Engineer: The target is a bacterial nucleotidyl transferase domain-containing protein, possibly just one domain of it. The site spans helices, a short stretch of strand and several loops, including the C-terminal tail.

The target sequence: MKAIILAAGRGERMRPLTLKTPKPLLSVGNMTLIDHALYQLRIAGITDVVINVHHLGEQIMQHCGDGSAIGMCIQYSIENELLETGGGIYQALPLLGDKPFLVVSADVWTAYPLKQLTQKNVSGAHLVFVDNPDFHPKGDYGLDSKGIVHFDTSIKYTYANIAVLHPDLFRDEKAGVFRLSTVFHRAIKKGVMTGEHYTGVWHNVGTPNDLERLGPAHKYPLGLNGTTFPD

The starting binder, a 119-residue nanobody: ELQLVESGGGLVQAGGSLTVSCAASGDILNLPQMGWSRQAPGKERELVAQIFFMGTTYYADTVKGRFTISRDNAKNTLYLQMNSLKPEDTAMYYCAAKRSGFPPVYSHWGQGTQVTVSG

Backbone model:
């Protein structure tokens, strides 16, 4: 299975940090956000990765390289304008191929086990959902007891920015600027969208405060300042 | 279960060089972070060097410029090349690895290899 890491955003809520450093290269402890995404794909057994880039994209490409040093093959989809997530994935489709692929965001820090998705066979899409965070209390979509995604439910969950997509979802699209929600709404209407509800650790890193909250857990490197080691 | 086995320690003259190795029982690219620490008799264990998943390195000020951490992913082996050795470098050297970012401490350790620098 191939994967795409979504890394083309401007990171405007992270300003001024993102004026000179792209958001995927901001650090949580000793690793960048994109390092965390690459690591999660690596431990899931995914080695063929596409990264879409736009804002300060040359820095992302210099940082990640071709992936050979970490046992991966990394290709880049360079966006000369903001395409939104739908348009960005559409542009990357020639690199992703004709089979279902994994979508992850560089903005997400999670303990979700991506390996569970590597064998997912979808006709349309399979989405990971989380409980609604304070910044998105209304959620996106509902999920029934059979795992089918619906628009009109009394209880909605938030899309976690983790999905398996079939490239046929984009068959009716053309190159340009469009949101991924356009594609999702068609898939829901056709009944080809499934999902799961994840209740473990998940953070969308959107602000400098989000980085600070995650950062303290990485202040204690191996033994540098008298940290005691367990027996 | 991940196992770490150090080797290559020994007696060396001051100003000399030595390489210590750490063989891992699993794929070291599945580890977010590996490192070397050392403990001299009567002293606390201190971090010497680290290597992160993407290959970025860190060195303690006491060894910076003299020691080099590296890894061979094909052999699942971590190295510490030690040059310009001093009697103060005499210690038991331990290989360590993290499995996850939480808790933010190393969770796996080797048994250690002794390095003795005679002046």
């Amino acid at each position: 299975m191939k994967a795409i890491i979504l890394a083309a955003g401007r990171g405007e809520r992270m300003r001024p940090l993102t004026l000179k450093t792209p958001k995927p290269l901001l650090s949580v402890g000793n690793m960048t956000l994109i390092d965390h995404a690459l690591y999660q794909l690596r431990i899931a057994g995914i080695t063929d990765v596409v990264i879409n880039v736009h804002h300060l994209g040359e820095q992302i490409m210099q940082h990640c390289g071709d992936g050979s040093a970490i046992g991966m093959c990394i290709q880049y989809s360079i966006e000369n304008e903001l395409l939104e997530t739908g348009g960005g994935i559409y542009q990357a489709l020639p690199l992703l191929g004709d089979k279902p692929f994994l979508v992850v965001s560089a903005d997400v820090w999670t303990a979700y086990p991506l390996k569970q998705l590597t064998q997912k066979n979808v006709s349309g899409a399979h989405l990971v959902f989380v409980d609604n965070p304070d910044f998105h209390p209304k959620g996106d979509y509902g999920l029934d007891s059979k795992g089918i995604v619906h628009f009109d439910t009394s209880i909605k969950y938030t899309y976690a920015n983790i999905a398996v997509l079939h490239p046929d979802l984009f068959r009716d699209e053309k190159a340009g600027v469009f949101r991924l929600s356009t594609v999702f709404h068609r898939a829901i209407k056709k009944g080809v969208m499934t999902g799961e509800h994840y209740t473990g650790v998940w953070h969308n890193v959107g602000t400098p405060n989000d980085l600070e909250r995650l950062g303290p857990a990485h202040k204690y490197p191996l033994g540098l300042n008298g940290t005691t080691f367990p027996d | 279960e991940l196992q770490l086995v150090e080797s290559g320690g020994g007696l060396v003259q001051a100003g000399g060089s030595l390489t210590v190795s750490c063989a891992a029982s699993g794929d070291i690219l599945n580890l977010p972070q590996m490192g070397w620490s050392r403990q001299a008799p009567g002293k606390e264990r201190e971090l010497v060097a680290q290597i992160f998943f993407m290959g970025t390195t860190y060195y303690a000020d006491t060894v910076k410029g003299r020691f080099t951490i590296s890894r061979d992913n094909a052999k699942n082996t971590l190295y510490l090349q030690m040059n310009s050795l001093k009697p103060e470098d005499t210690a038991m050297y331990y290989c360590a690895a993290k499995r996850s970012g939480f808790p933010p401490v190393y969770s796996h350790w080797g048994q250690g290899t002794q390095v003795t620098v005679s002046g």

Analyst: Every structure and binding outcome here is a computed prediction, with no experimental measurement behind it. Residues are numbered sequentially along each chain, not by an antibody scheme.

Engineer: Would the F53I mutant, in CDR2, be a stronger or a weaker candidate than the start?

Analyst: Far weaker, the prediction says. Binder F53 lies against target M31, L38, Y39, R42 and I70, and with isoleucine no reliable binding pose emerges. A smaller, branched side chain probably cannot cover this largely hydrophobic patch as the ring does. F53 stays.

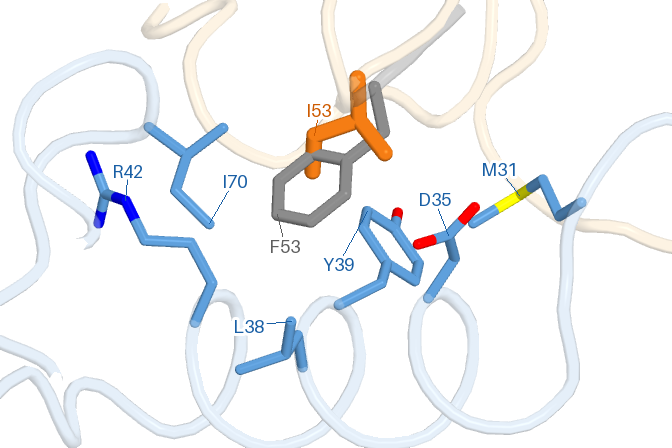
F53I laid onto the earlier pose, with the old side chain gray, the new one orange, and target residues including L38, Y39, R42 and I70 blue. Throughout, dashed lines are the polar contacts of just the one model drawn; the text counts only contacts that most of the models share.

Engineer: What's the effect of F52K, next door, on binding?

Analyst: Strongly negative, as modelled. Binder F52 rests on target N30, whereas the lysine mutant cannot be placed with confidence. A long, charged side chain may be hard to accommodate against this neutral loop residue. The start remains the running best.

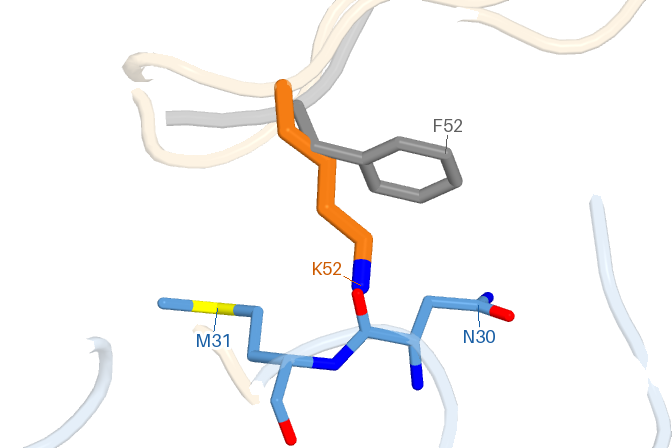
F52K laid onto the earlier pose, beside target N30 and M31.

Engineer: Is F53N/Y58N/A96G a weaker or stronger partner?

Analyst: Weaker, by prediction, and its pose is uncertain. It removes the binder's F53 ring and the Y58 ring that meets target L224, while A96 in CDR3 has no steady contact to lose. Polar asparagine seems a poor match for the patch under F53, but the three effects cannot be separated. None is kept.

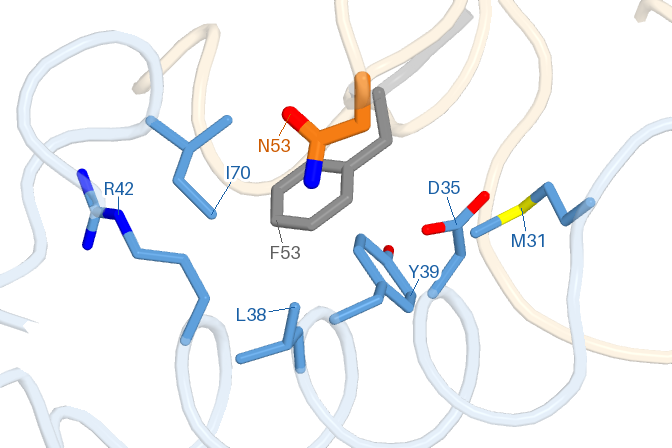
F53N laid onto the earlier pose, among target M31, L38, Y39, R42 and I70.

Engineer: Is binding preserved in M54R/Y58N/Y106F?

Analyst: No, predicted binding is reduced. Binder M54 in CDR2 nestles against target D35, L38 and I70, Y58 meets target L224, and Y106 in CDR3 has no consistent partner. The mutant has no dependable pose. Arginine might pair with the aspartate, but it also brings charge to two hydrophobic residues, and either of the other substitutions could contribute. The start stands.

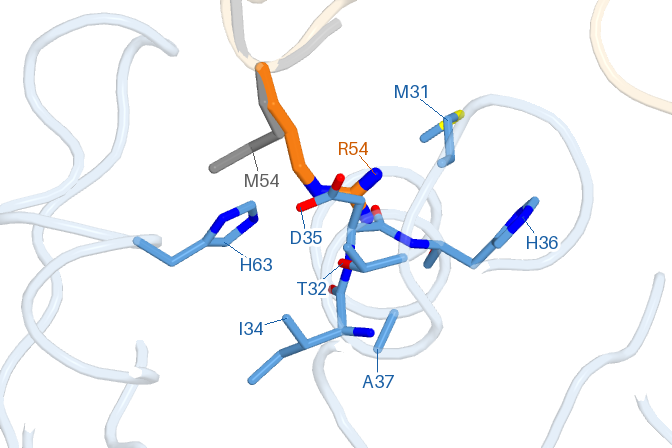
M54R laid onto the earlier pose, near target M31, D35, H36 and H63.

Engineer: Would L29Y, in CDR1, make a stronger or a weaker candidate?

Analyst: A much weaker one is expected. Binder L29 sits against target R42 and I70, and with tyrosine the complex is no longer confidently modelled. The larger, rigid ring may not fit there, so L29 stays.

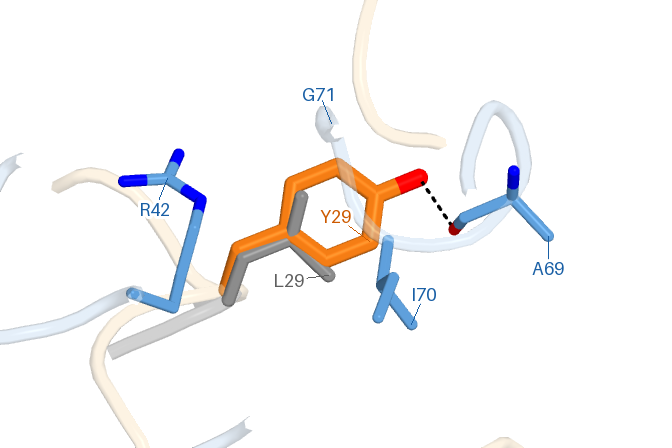
L29Y beside target R42, A69, I70 and G71.

Engineer: What does the binder's N30L do to binding?

Analyst: Positive, as predicted. This CDR1 position keeps its backbone hydrogen bond to target Y39, and leucine adds packing against target R42 and I43, although binder L29 loses touch with R42. A backbone bond needs no particular side chain, so the gain plausibly comes from covering nonpolar surface on the helix. This mutant becomes the running best.

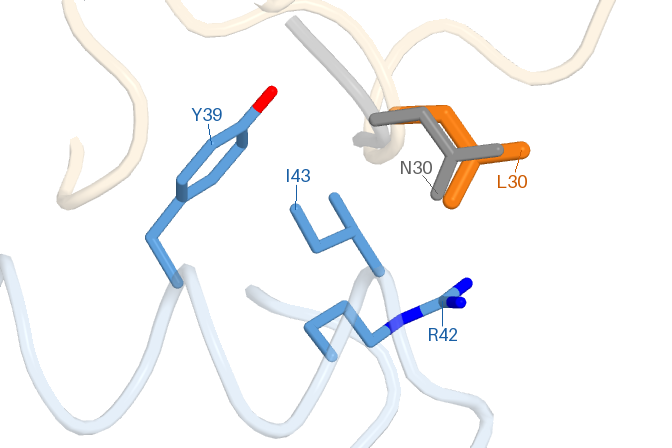
Binder N30L beside target Y39, R42 and I43.

Engineer: On that background, is F53R a weaker or stronger partner?

Analyst: Far weaker, it appears from the prediction. In the running best, binder F53 contacts target L38, Y39, R42 and I70, while arginine yields no trustworthy pose. It would put a positive charge on a greasy patch beside another arginine, which is probably costly. F53 is retained.

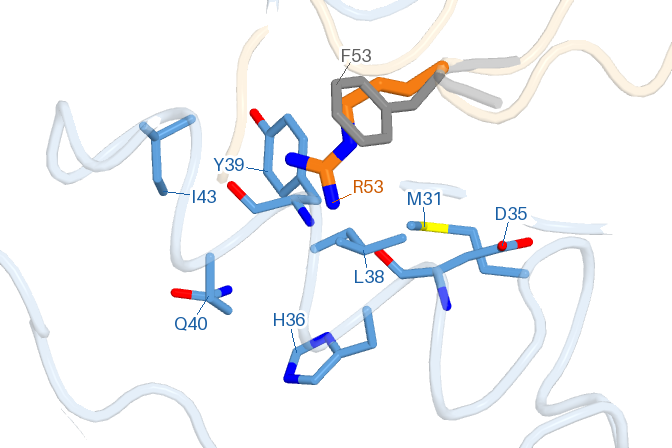
F53R laid onto the earlier pose, near target M31, D35, L38, Y39 and I43.

Engineer: Does binding survive D27W/F52T/M54Y?

Analyst: It is predicted to fall sharply. Tryptophan cannot make the salt bridge from binder D27, in CDR1, to target R42. The mutant also replaces F52, against target N30, and M54, against target D35, L38 and I70. With no credible new pose, the blame cannot be divided, and all three are dropped.

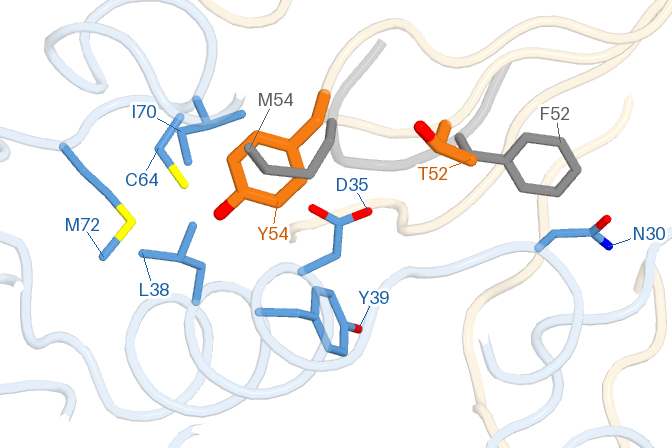
M54Y and F52T laid onto the earlier pose, near target N30, D35, L38 and I70.

Engineer: Would Y106H, in CDR3, be a stronger or a weaker candidate?

Analyst: Stronger, the model suggests. Binder Y106 only grazes target T228 and P230, and histidine has no steady contact, so the local contacts don't explain it. The pose shifts, however, bringing binder A96 against target F229 and binder F102 against target H36 and T110. The benefit may be indirect. Y106H joins N30L in the running best.

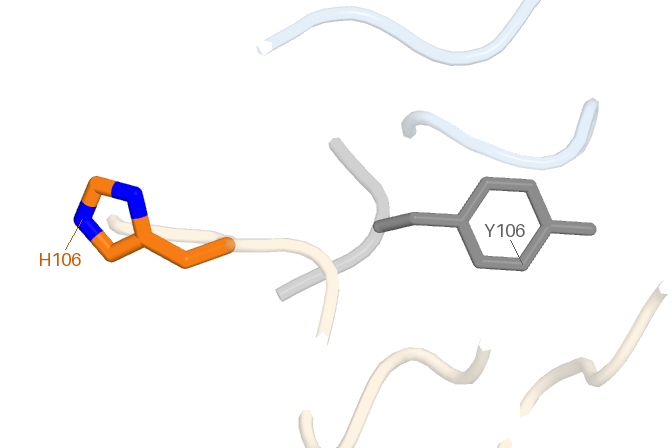
Y106H with the old binder laid onto the new pose, and no target residue near enough to draw.

Engineer: What's the effect of G101V, in the same loop?

Analyst: Positive, by computation. Binder G101 merely brushes target Y39, H218 and Y220. Valine settles against target M31, and binder framework residue L47 gains contact with target T228. A small hydrophobic side chain probably fills space that glycine leaves empty, and it may also stiffen the loop. G101V is carried forward.

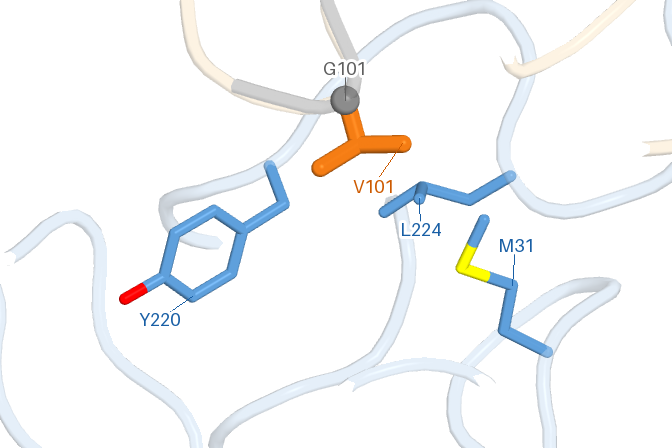
G101V with target M31, Y220 and L224.

Engineer: Is L30N/Q33F/H106Y a weaker or stronger partner?

Analyst: Weaker, as modelled. Binder N30 keeps the backbone bond to target Y39 but lacks leucine's contact with I43. In CDR1, Q33F trades target F229 for M31, while the restored Y106 only skims target G223. The pose moves: binder L47 and P104 reach target L222 and H218 respectively, but L47 leaves target T228, and both L47 and A96 leave target F229. The lost packing may outweigh the gains, and the running best is unchanged.

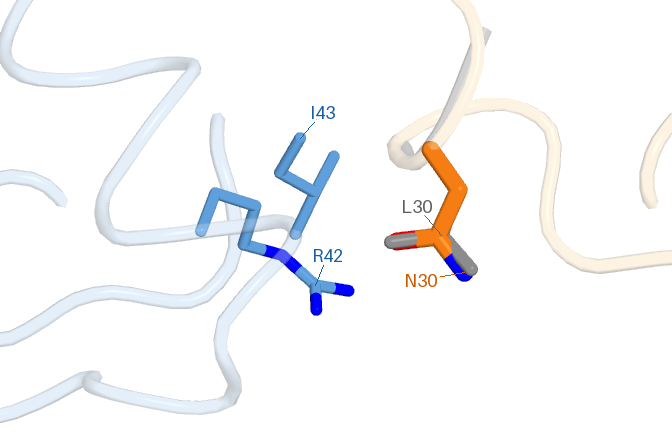
Binder L30N beside target R42 and I43.

Engineer: Is binding preserved in Q33F/F52N/H106Y?

Analyst: Preserved and improved, in the prediction. Binder residue 33 leaves target F229 to lie on target N30 and M31. Binder N52 hydrogen-bonds to the backbone of target N30, where phenylalanine only packed, and Y106 meets target T227, where histidine had no steady partner. As the pose shifts, binder Q50 and Y58 also hydrogen-bond to target N30, and binder L47 moves from target T228 to G226. Binder L29 loses target R42, and A96 loses target F229.

Engineer: How does that square with the previous mutant?

Analyst: Both carry Q33F/H106Y, so the difference lies in keeping binder L30, adding N52, or both. The hydrogen-bond network is a plausible reason, but no single substitution is isolated. All three enter the running best.

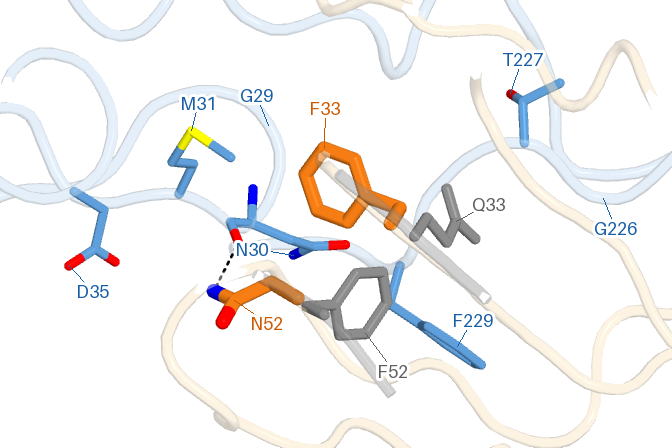
Q33F and F52N with target residues including N30, M31, T227 and F229.

Engineer: Would M54V be a stronger or a weaker candidate?

Analyst: Far weaker, by prediction. Valine still touches target D35 and I70 but misses L38, which methionine reaches. The pose shifts, binder L47 and Q50 come off target F229, and binder Y58 loses its bond to the backbone of target N30. Hydrophobicity alone seems insufficient here, and methionine's length and flexibility probably matter. M54 stays.

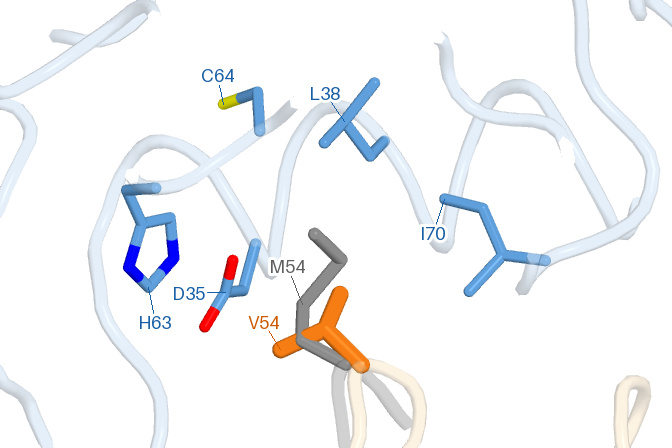
M54V with target D35, L38, H63, C64 and I70.

Engineer: What's the effect of L31W, in CDR1?

Analyst: Negative, as computed. Leucine and tryptophan both make only glancing contact with target Y39, so the contacts don't account for the decline. The binder keeps L31.

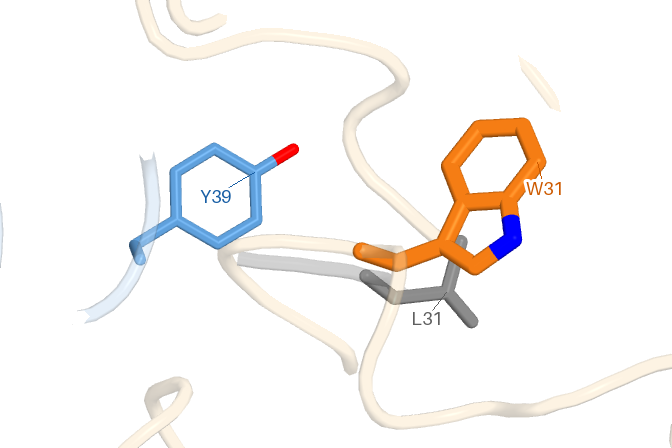
Binder L31W beside target Y39.

Engineer: Is N52T/Y58N/P103E a weaker or stronger partner?

Analyst: It is expected to be weaker. Binder T52 hardly reaches target N30, and N58 rests on target L224 in place of tyrosine's contacts with N30 and F229. In CDR3, P103E loses a faint touch on target Y220. In the shifted pose, binder S37 and Y106 gain target F229 and V105 gains target P230, but binder L47 leaves target G226 and Q50 leaves F229. The hydrogen bonds from binder positions 50, 52 and 58 to target N30 all disappear, which may explain the result. The set is not kept.

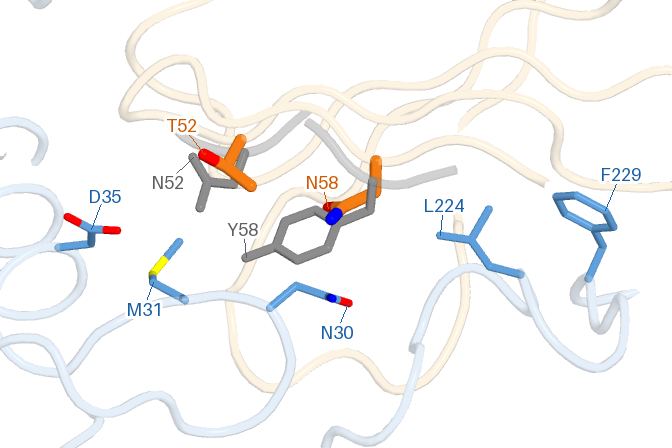
Y58N and N52T with target N30, M31, D35, L224 and F229.

Engineer: Which design ranks best overall?

Analyst: The one carrying N30L/Q33F/F52N/G101V, with position 106 back at tyrosine. Its predicted binding is far better than the start's, and its interface is modelled with confidence.

Its sequence: ELQLVESGGGLVQAGGSLTVSCAASGDILLLPFMGWSRQAPGKERELVAQINFMGTTYYADTVKGRFTISRDNAKNTLYLQMNSLKPEDTAMYYCAAKRSVFPPVYSHWGQGTQVTVSG

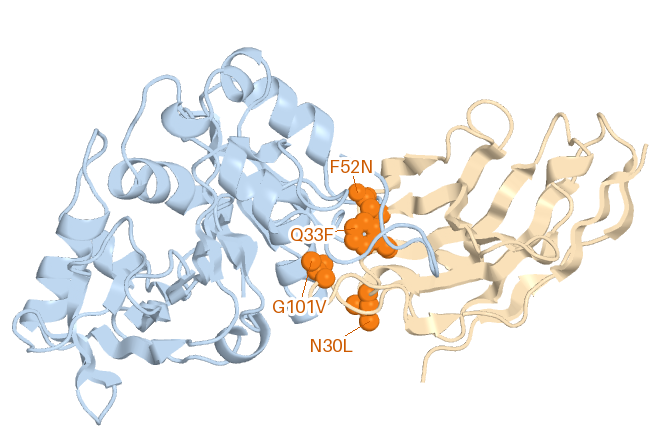
The whole final complex, with the target pale blue, the binder pale orange, and side chains that differ from the start as orange spheres.

Engineer: So what does this target want from a binder?

Analyst: The predictions favor well-fitted hydrophobic side chains over the target's D35 to I43 stretch and nearby I70: an aromatic F53, a long, flexible M54, and leucines at binder positions 29 and 30. Around them, binder D27 forms a salt bridge with target R42, and binder N73 bonds to the backbone of target A69.

At target N30, they favor neutral hydrogen-bonding partners, binder Q50, N52 and Y58, with F33 packed alongside, though these are supported only as a group. In CDR3, they favor a small hydrophobic V101 against target M31, Y39 and W109. Binder F102 covers the target strand around W109 and T110, P104 and V105 meet target Y220, and L47, K98 and Y106 hold the target's tail, although most of these are never varied.

The predictions argue against replacing the binder's F53 ring, shortening M54, placing positive charge at 52 or 53, or putting bulky aromatics at 29 or 31. They also disfavor combinations that give up the hydrogen bonds to target N30.